Researcher: The target is a Mor transcription activator family protein from Serratia, and the binder is an 88-residue minibinder.
Target sequence: MDLEQMSDLLPPIVLDLIKLIGYQDTAKLISKIGGITFPVSQGMRNKDNFRRDYIVQAVGKDSAEKIERQLGGDVIYIPRCASALREWRNLELVREYRALLATGVSGRRALLKLCPQYGISDRRAQIILARYTDAGKQMGLL
Starting binder, the first incumbent: SEEELLKRKEELKEKMFKVIEEFFEYVFEIYRKGKKKPSKEELEKLLEILDKAIEIDDRILYINYKLGIIEEGYDEDELEEIIDKFEN

Backbone model:
């Protein structure tokens, strides 16, 4: 697996925030207000001040000012980082499963190895695999 | 009580902040080294941090479920498994 695949799992706004305010303030922002969509205003209108207050409380005035200056006028979704990390875990499961099949291991034996390793049920693993192996979806193979 | 759930949720958010910070720091350190692919040891470390984040998030999702808070970004079947995990 390469770093491009890892960066593809992180939303571009997260990568942009890390570059703008550093990883520590980005983590504070995501952990405190992740999963919320809000506009970042360029203006000094009263409506926008309450959203600025949320950002200031999370990351401090300096980082909030940088966000407002660089991203003002945009609508931003701040993701729940854990959901992106769950998706990254699921893709790793799929990659390891396919690698085991390529060595001749049966699908059942592959899941017997991988499910304990990832801490998920067999049913959950099969759902994940079906979602990421959509090439077989037309054939109804689950 | 609701007050206890909210207090616990805030404690978990603080732990999540530290885990997310650890994850981003490690990813960023790999990028700063100019690497295009993490080593096996680096990948195993990222997966360990990921496991911590998922465990904390599972507990937050369960608290939200008990509080009646609807959140997006999760699979319905996965949420059901998480609820069963903490109720059994």

Modeller: Everything here is computed, not measured: a model predicts each interface, and the changes in binding come from scoring those predictions.

Researcher: True or false: K35I in a binder loop with E78W in helix 3 makes the binder a weaker binder of the target?

Modeller: True, it is predicted to become weaker, so the incumbent stays. Both substitutions replace a charge with a nonpolar side chain. Neither the incumbent nor this design settles into a dependable modelled position on the target, so no contacts explain the result.

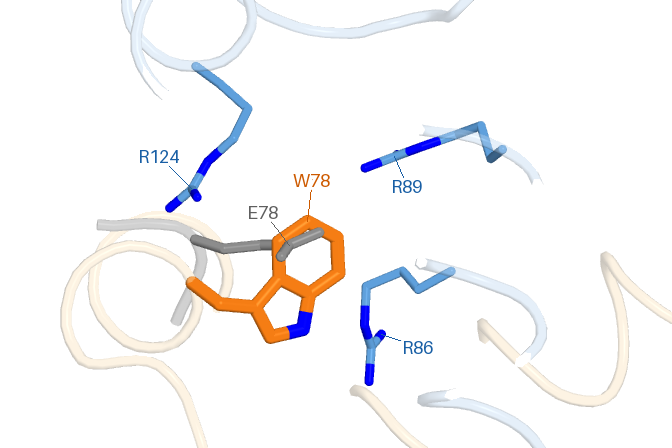
Close-up of E78W, with the old side chain in gray, the new one in orange and the target's R86, R89 and R124 in blue. Each close-up shows one of several predicted models, with close polar atoms joined by dashes; only those that persist from model to model count as bonds in the text.

Researcher: Does combining E21D in helix 1, K36S in a loop and E78A in helix 3 strengthen binding to the target?

Modeller: No, binding is predicted to get weaker, and the incumbent stays. E21D keeps the negative charge on a shorter side chain, while K36S and E78A each remove a charge. The placement is again too uncertain to say which matters.

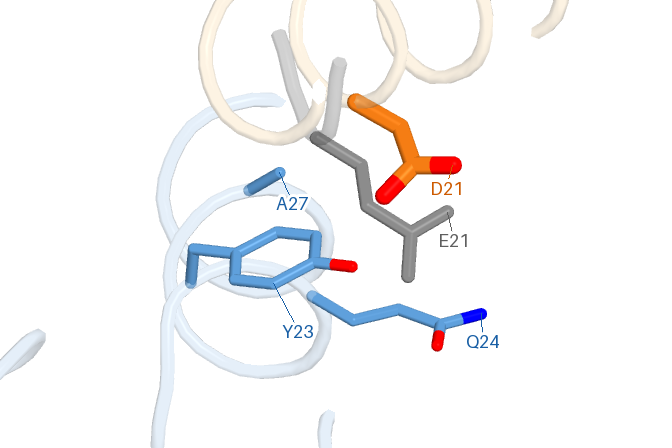
Close-up of E21D, with the target's Y23, Q24 and A27.

Researcher: Should I expect F17Y and E21Q in helix 1, plus E78K in helix 3, to leave binding intact, or change it?

Modeller: Change it, for the worse, by prediction; the incumbent is kept. F17Y adds a hydroxyl, E21Q removes a charge and E78K reverses one. Without a reliable interface, the blame can't be divided among them.

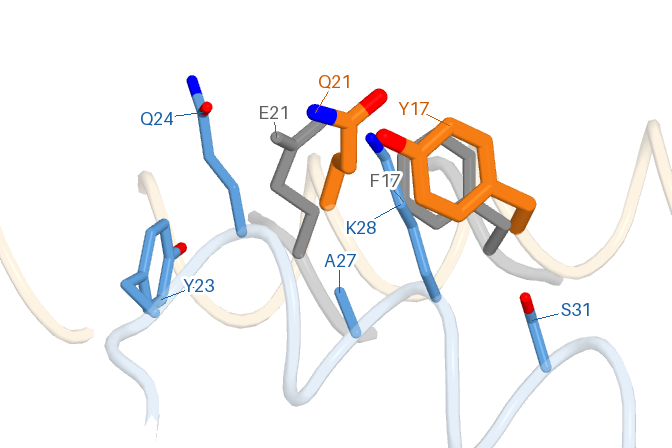
Close-up of F17Y and E21Q, with the target's Y23, Q24, A27, K28 and S31.

Researcher: How do L50W and I60T in helix 2, with D77E in helix 3, change affinity for the target?

Modeller: They probably lower it, so the incumbent remains. L50W adds bulk, I60T adds polarity and D77E lengthens an acid. No trustworthy contacts exist before or after, so the cause stays open.

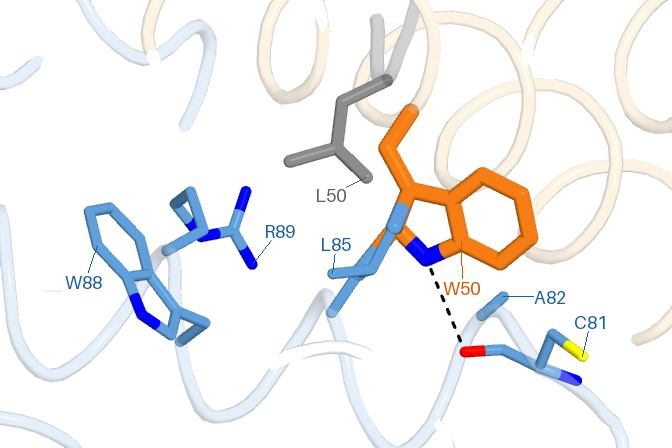
Close-up of L50W, with the target's C81, A82, L85, W88 and R89.

Researcher: Say whether two histidines, F17H in helix 1 and I60H in helix 2, hurt or help binding.

Modeller: Neither, according to the prediction: it stays about level, and the incumbent is retained. Both positions become more polar, but the modelled placement is too unsure to show what either histidine does.

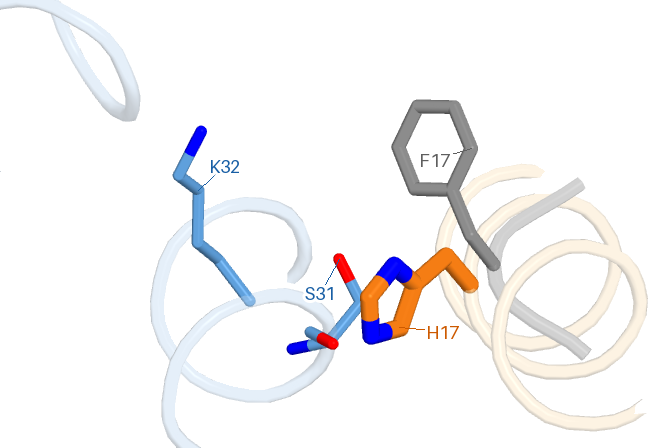
Close-up of F17H, with the old binder laid onto the new pose and the target's S31 and K32.

Researcher: Does I20Q in helix 1 with L43F in helix 2 strengthen or weaken the complex?

Modeller: Neither, as modelled; binding is about the same and the incumbent holds. This design does give a readable interface. Q20's side chain hydrogen-bonds to the backbone of the target's C81 and also rests against that residue, while F43 lies against the target's W88 and E92. The incumbent offers no reliable contacts for comparison, so what was exchanged is unknown.

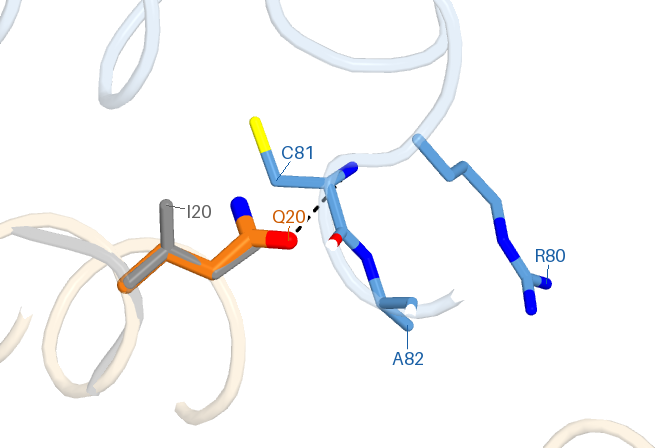
Close-up of I20Q, with the old binder laid onto the new pose and the target's R80, C81 and A82.

Researcher: True or false: K13T in helix 1, K37Y in a loop and I54D in helix 2 make a weaker binder?

Modeller: True, weaker by prediction, so the incumbent stays. Two lysines lose their charge, and I54D puts a charge where a nonpolar side chain was. The contacts are unresolved and can't say which change costs most.

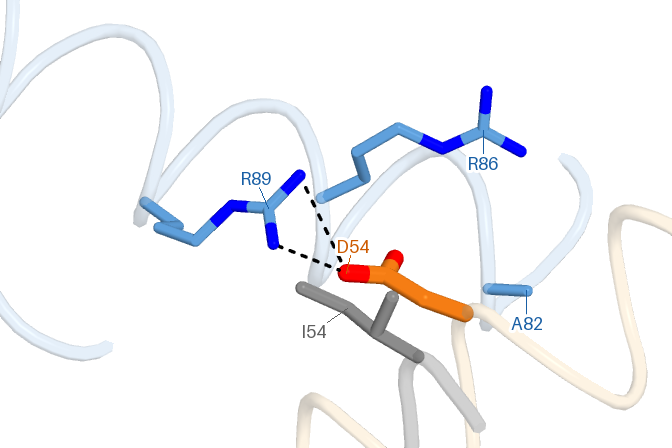
Close-up of I54D, with the target's A82, R86 and R89.

Researcher: Does the set P38V in a loop, L47S in helix 2 and E81R in helix 3 strengthen binding?

Modeller: No, the model expects weaker binding, and the incumbent is unchanged. L47S trades a nonpolar side chain for a small polar one, and E81R reverses a charge. The interface remains undefined, so the reason does too.

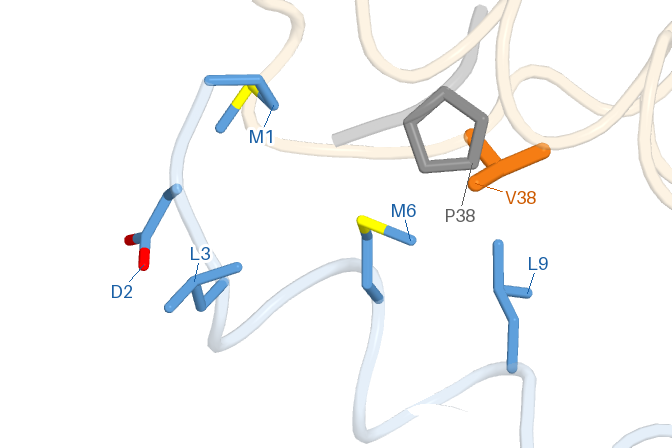
Close-up of P38V, with the target's M1, D2, L3, M6 and L9.

Researcher: Should I expect F23S and F28Y in helix 1, with E78D in helix 3, to leave binding intact, or change it?

Modeller: Change it, for the worse, in the prediction; the incumbent stays. F23S removes an aromatic ring, F28Y keeps one but adds a hydroxyl, and E78D only shortens an acid. No dependable contacts separate their effects.

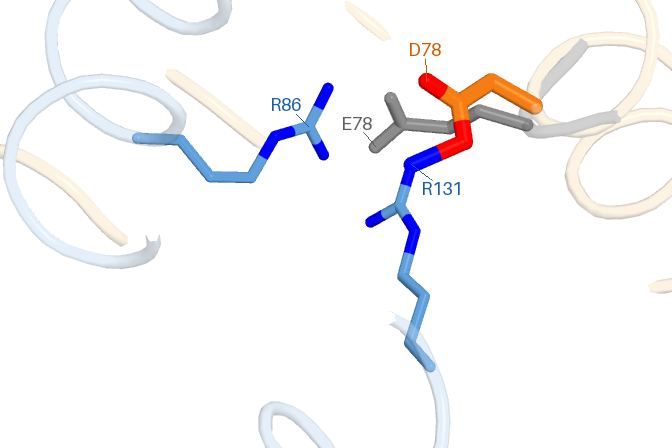
Close-up of E78D, with the old binder laid onto the new pose and the target's R86 and R131.

Researcher: How do K35L in a loop, D57M in helix 2 and D77M in helix 3 change affinity?

Modeller: They probably lower it, and the incumbent is kept. Three charges give way to nonpolar side chains, but the modelled placement can't show which loss counts.

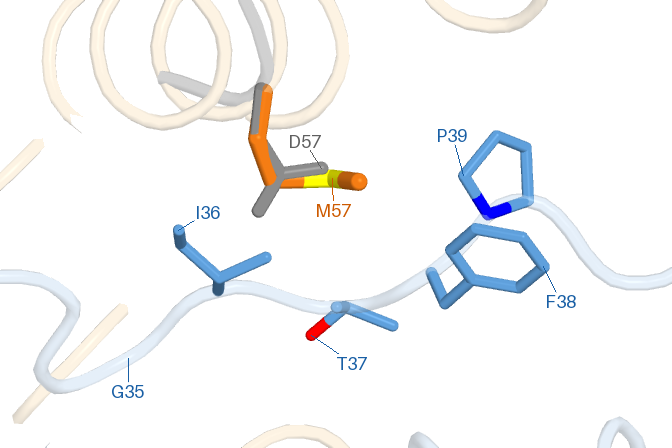
Close-up of D57M, with the old binder laid onto the new pose and the target's G35, I36, T37, F38 and P39.

Researcher: Say whether E25K in helix 1 with L50R in helix 2 hurts or helps binding.

Modeller: It helps, by a large predicted margin, and this design becomes the incumbent. A confident interface now appears. R50 lies against the target's L85, W88 and R89, whereas K25 has no lasting contact. One inference is that arginine's long side chain can cover L85 and W88 despite the like charge of R89. The two substitutions aren't separated, so R50 can't claim the whole gain.

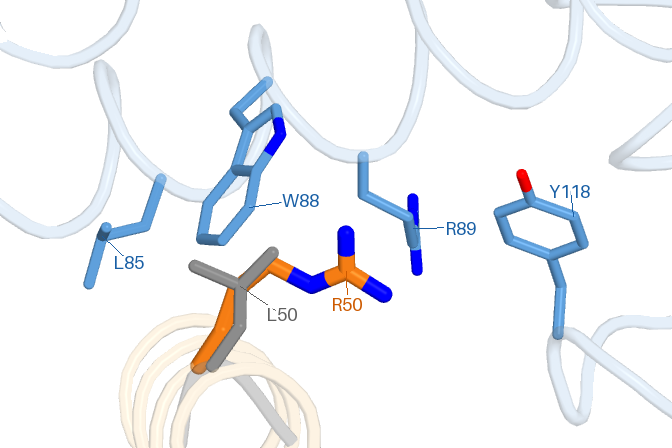
Close-up of L50R, with the target's L85, W88, R89 and Y118.

Researcher: Does adding I20L in helix 1, I54L in helix 2 and D77E in helix 3 strengthen or weaken the complex?

Modeller: It strengthens it, by prediction, and the incumbent now carries all three. L20 keeps the target's C81 and adds I30. L54 keeps the same neighbours as I54: L85, R86 and R89. E77 rests firmly on I127, which D77 only grazed, probably because glutamate is longer. The backbones of K36 and the target's L3 also form a hydrogen bond. The shares of the gain are unknown.

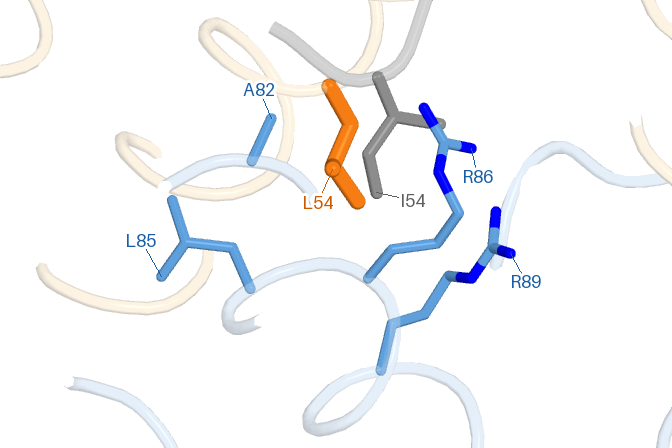
Close-up of I54L, with the target's A82, L85, R86 and R89.

Researcher: True or false: S1M at the start of the chain, L54F in helix 2 and D75Y in a loop make a weaker binder?

Modeller: True, and much weaker by prediction, so the incumbent stays. D75 has a salt bridge with the target's R131; Y75 merely brushes R80. Losing that negative charge may contribute, though E77 picks up a salt bridge with R131. F54 touches the same residues as L54, and position 1 has no steady contact either way. Elsewhere, K36 loses its hydrogen bond with L3, K37 leaves D2 and L46 leaves M6, while F24 and F28 gain Y23.

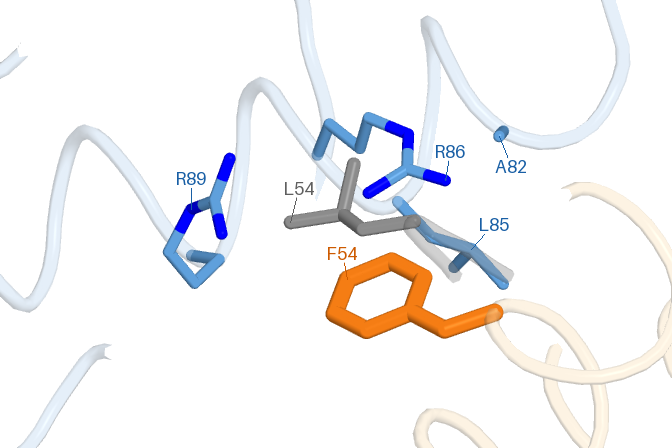
Close-up of L54F, with the target's A82, L85, R86 and R89.

Researcher: Does the set F17G and F28V in helix 1, with D84E in helix 3, strengthen binding?

Modeller: Yes, binding is predicted to be stronger, and this design becomes the incumbent. F17 sits against the target's Q24, A27 and K28; G17 only skims A27 and S31. V28 touches Y23 where F28 touched I18. E84 forms a salt bridge with R123 that D84 lacked, plausibly thanks to its extra length. K13's backbone gains a hydrogen bond to S31, and F23 reaches L9. Against that, D57 loses its salt bridge with R80 and E78 loses one with R124. No single substitution can be credited.

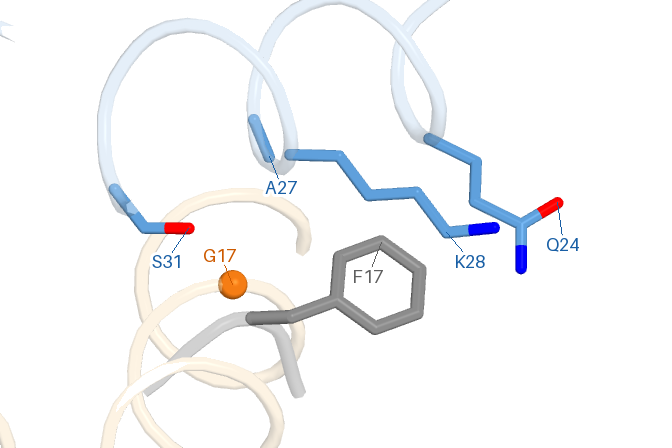
Close-up of F17G, with the target's Q24, A27, K28 and S31.

Researcher: Should I expect E21L in helix 1, R50D in helix 2 and E81D in helix 3 to leave binding intact, or change it?

Modeller: Change it, much for the worse in the prediction; the incumbent stays. L21 keeps E21's neighbours, Y23 and Q24. D50 still meets L85 and W88 but loses R89. D81 keeps its salt bridge with R124 but loses a hydrogen bond to S121 and contact with R123. Shorter side chains at 50 and 81 may explain those losses. F23 also leaves L9 and W88, and K13 loses S31, so the cause remains shared.

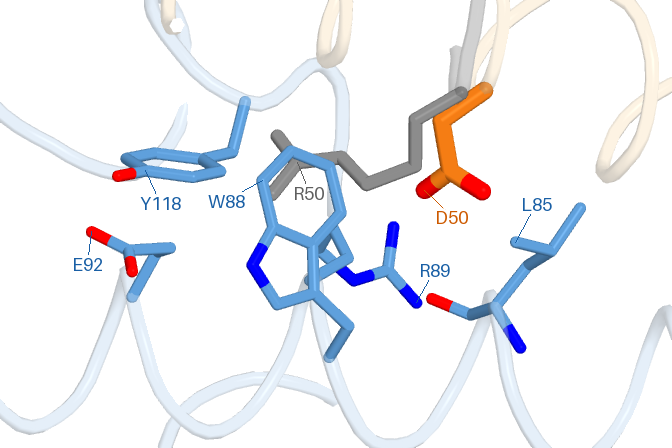
Close-up of R50D, with the target's L85, W88, R89, E92 and Y118.

Researcher: How do D58Q in helix 2, D75W in a loop and E77M in helix 3 change affinity?

Modeller: They probably lower it a great deal, and the incumbent holds. D58 has salt bridges with the target's R86 and R124; Q58 just grazes R86. D75 loses both its salt bridge and its packing with R131, and W75 finds no steady partner. M77 still covers I127. The likely problem is the loss of negative charge facing arginines, though the three changes aren't separated.

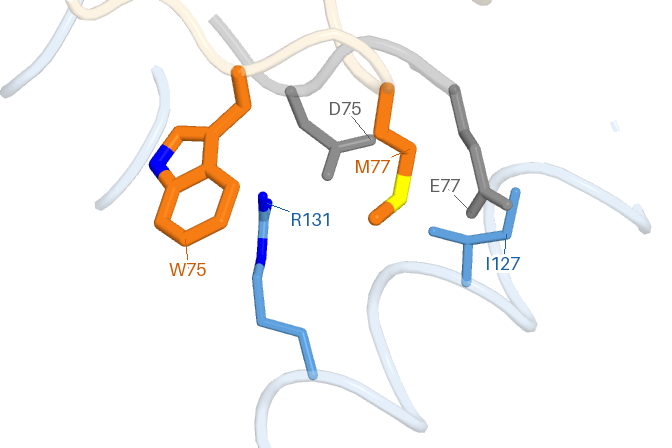
Close-up of E77M and D75W, with the target's I127 and R131.

Researcher: Say whether V27A in helix 1 with E78D in helix 3 hurts or helps binding.

Modeller: Neither; predicted binding is about the same, so the incumbent is retained. A27 keeps the target's L10 but loses M6. E78 has salt bridges with R86, R89 and R131, while D78 has one with R124 instead. E77 gains a salt bridge with R131, which may offset part of the loss, since the negative charge facing the arginines persists.

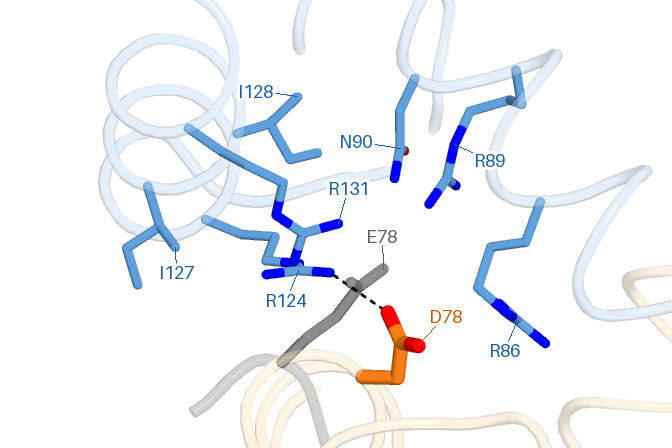
Close-up of E78D, with the target's R86, R89, N90, R124, I127, I128 and R131.

Researcher: Which design is best overall, then?

Modeller: The incumbent, the one that took in F17G, F28V and D84E on top of E25K, L50R, I20L, I54L and D77E. It is predicted to bind far better than the starting binder.
Final binder: SEEELLKRKEELKEKMGKVLEEFFKYVVEIYRKGKKKPSKEELEKLLEIRDKALEIDDRILYINYKLGIIEEGYDEEELEEIIEKFEN

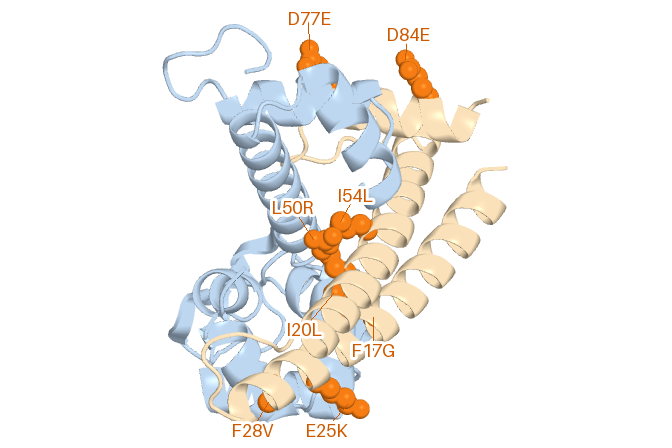
The whole final complex, with the target in pale blue, the binder in pale orange and the side chains that differ from the start as orange spheres.

Researcher: What does this target want from a binder?

Modeller: The predictions favor two kinds of surface. Helix 1 supplies a nonpolar one: L20, F23, F24, V27 and V28 meet target residues such as L9, L10, Y23, I30 and C81. Position 17 needs no aromatic ring, since glycine belongs to an improved design, and V27A is tolerated alongside E78D. In helix 2, L54 suits L85 and the flanking arginines; designs with aspartate or phenylalanine there do worse. R50 covers L85 and W88, and designs with tryptophan or aspartate there also fall behind.

The other surface is acidic. D57, D58, E71, D75, E78, E81 and E84 face the target's arginines: R80, R86, R89, R123, R124 and R131. Avoid neutralising or reversing these charges: every design that does so at 57, 58, 75, 78 or 81 is predicted to be weaker. Length matters less consistently, as E78D appears in one weaker design and one level one. E77 also covers I127.

Nearly all of this comes from combined substitutions, so the positions are better supported than the size of any one effect. Testing them singly is the natural next step, along with K85, whose positive charge sits close to the target's R124.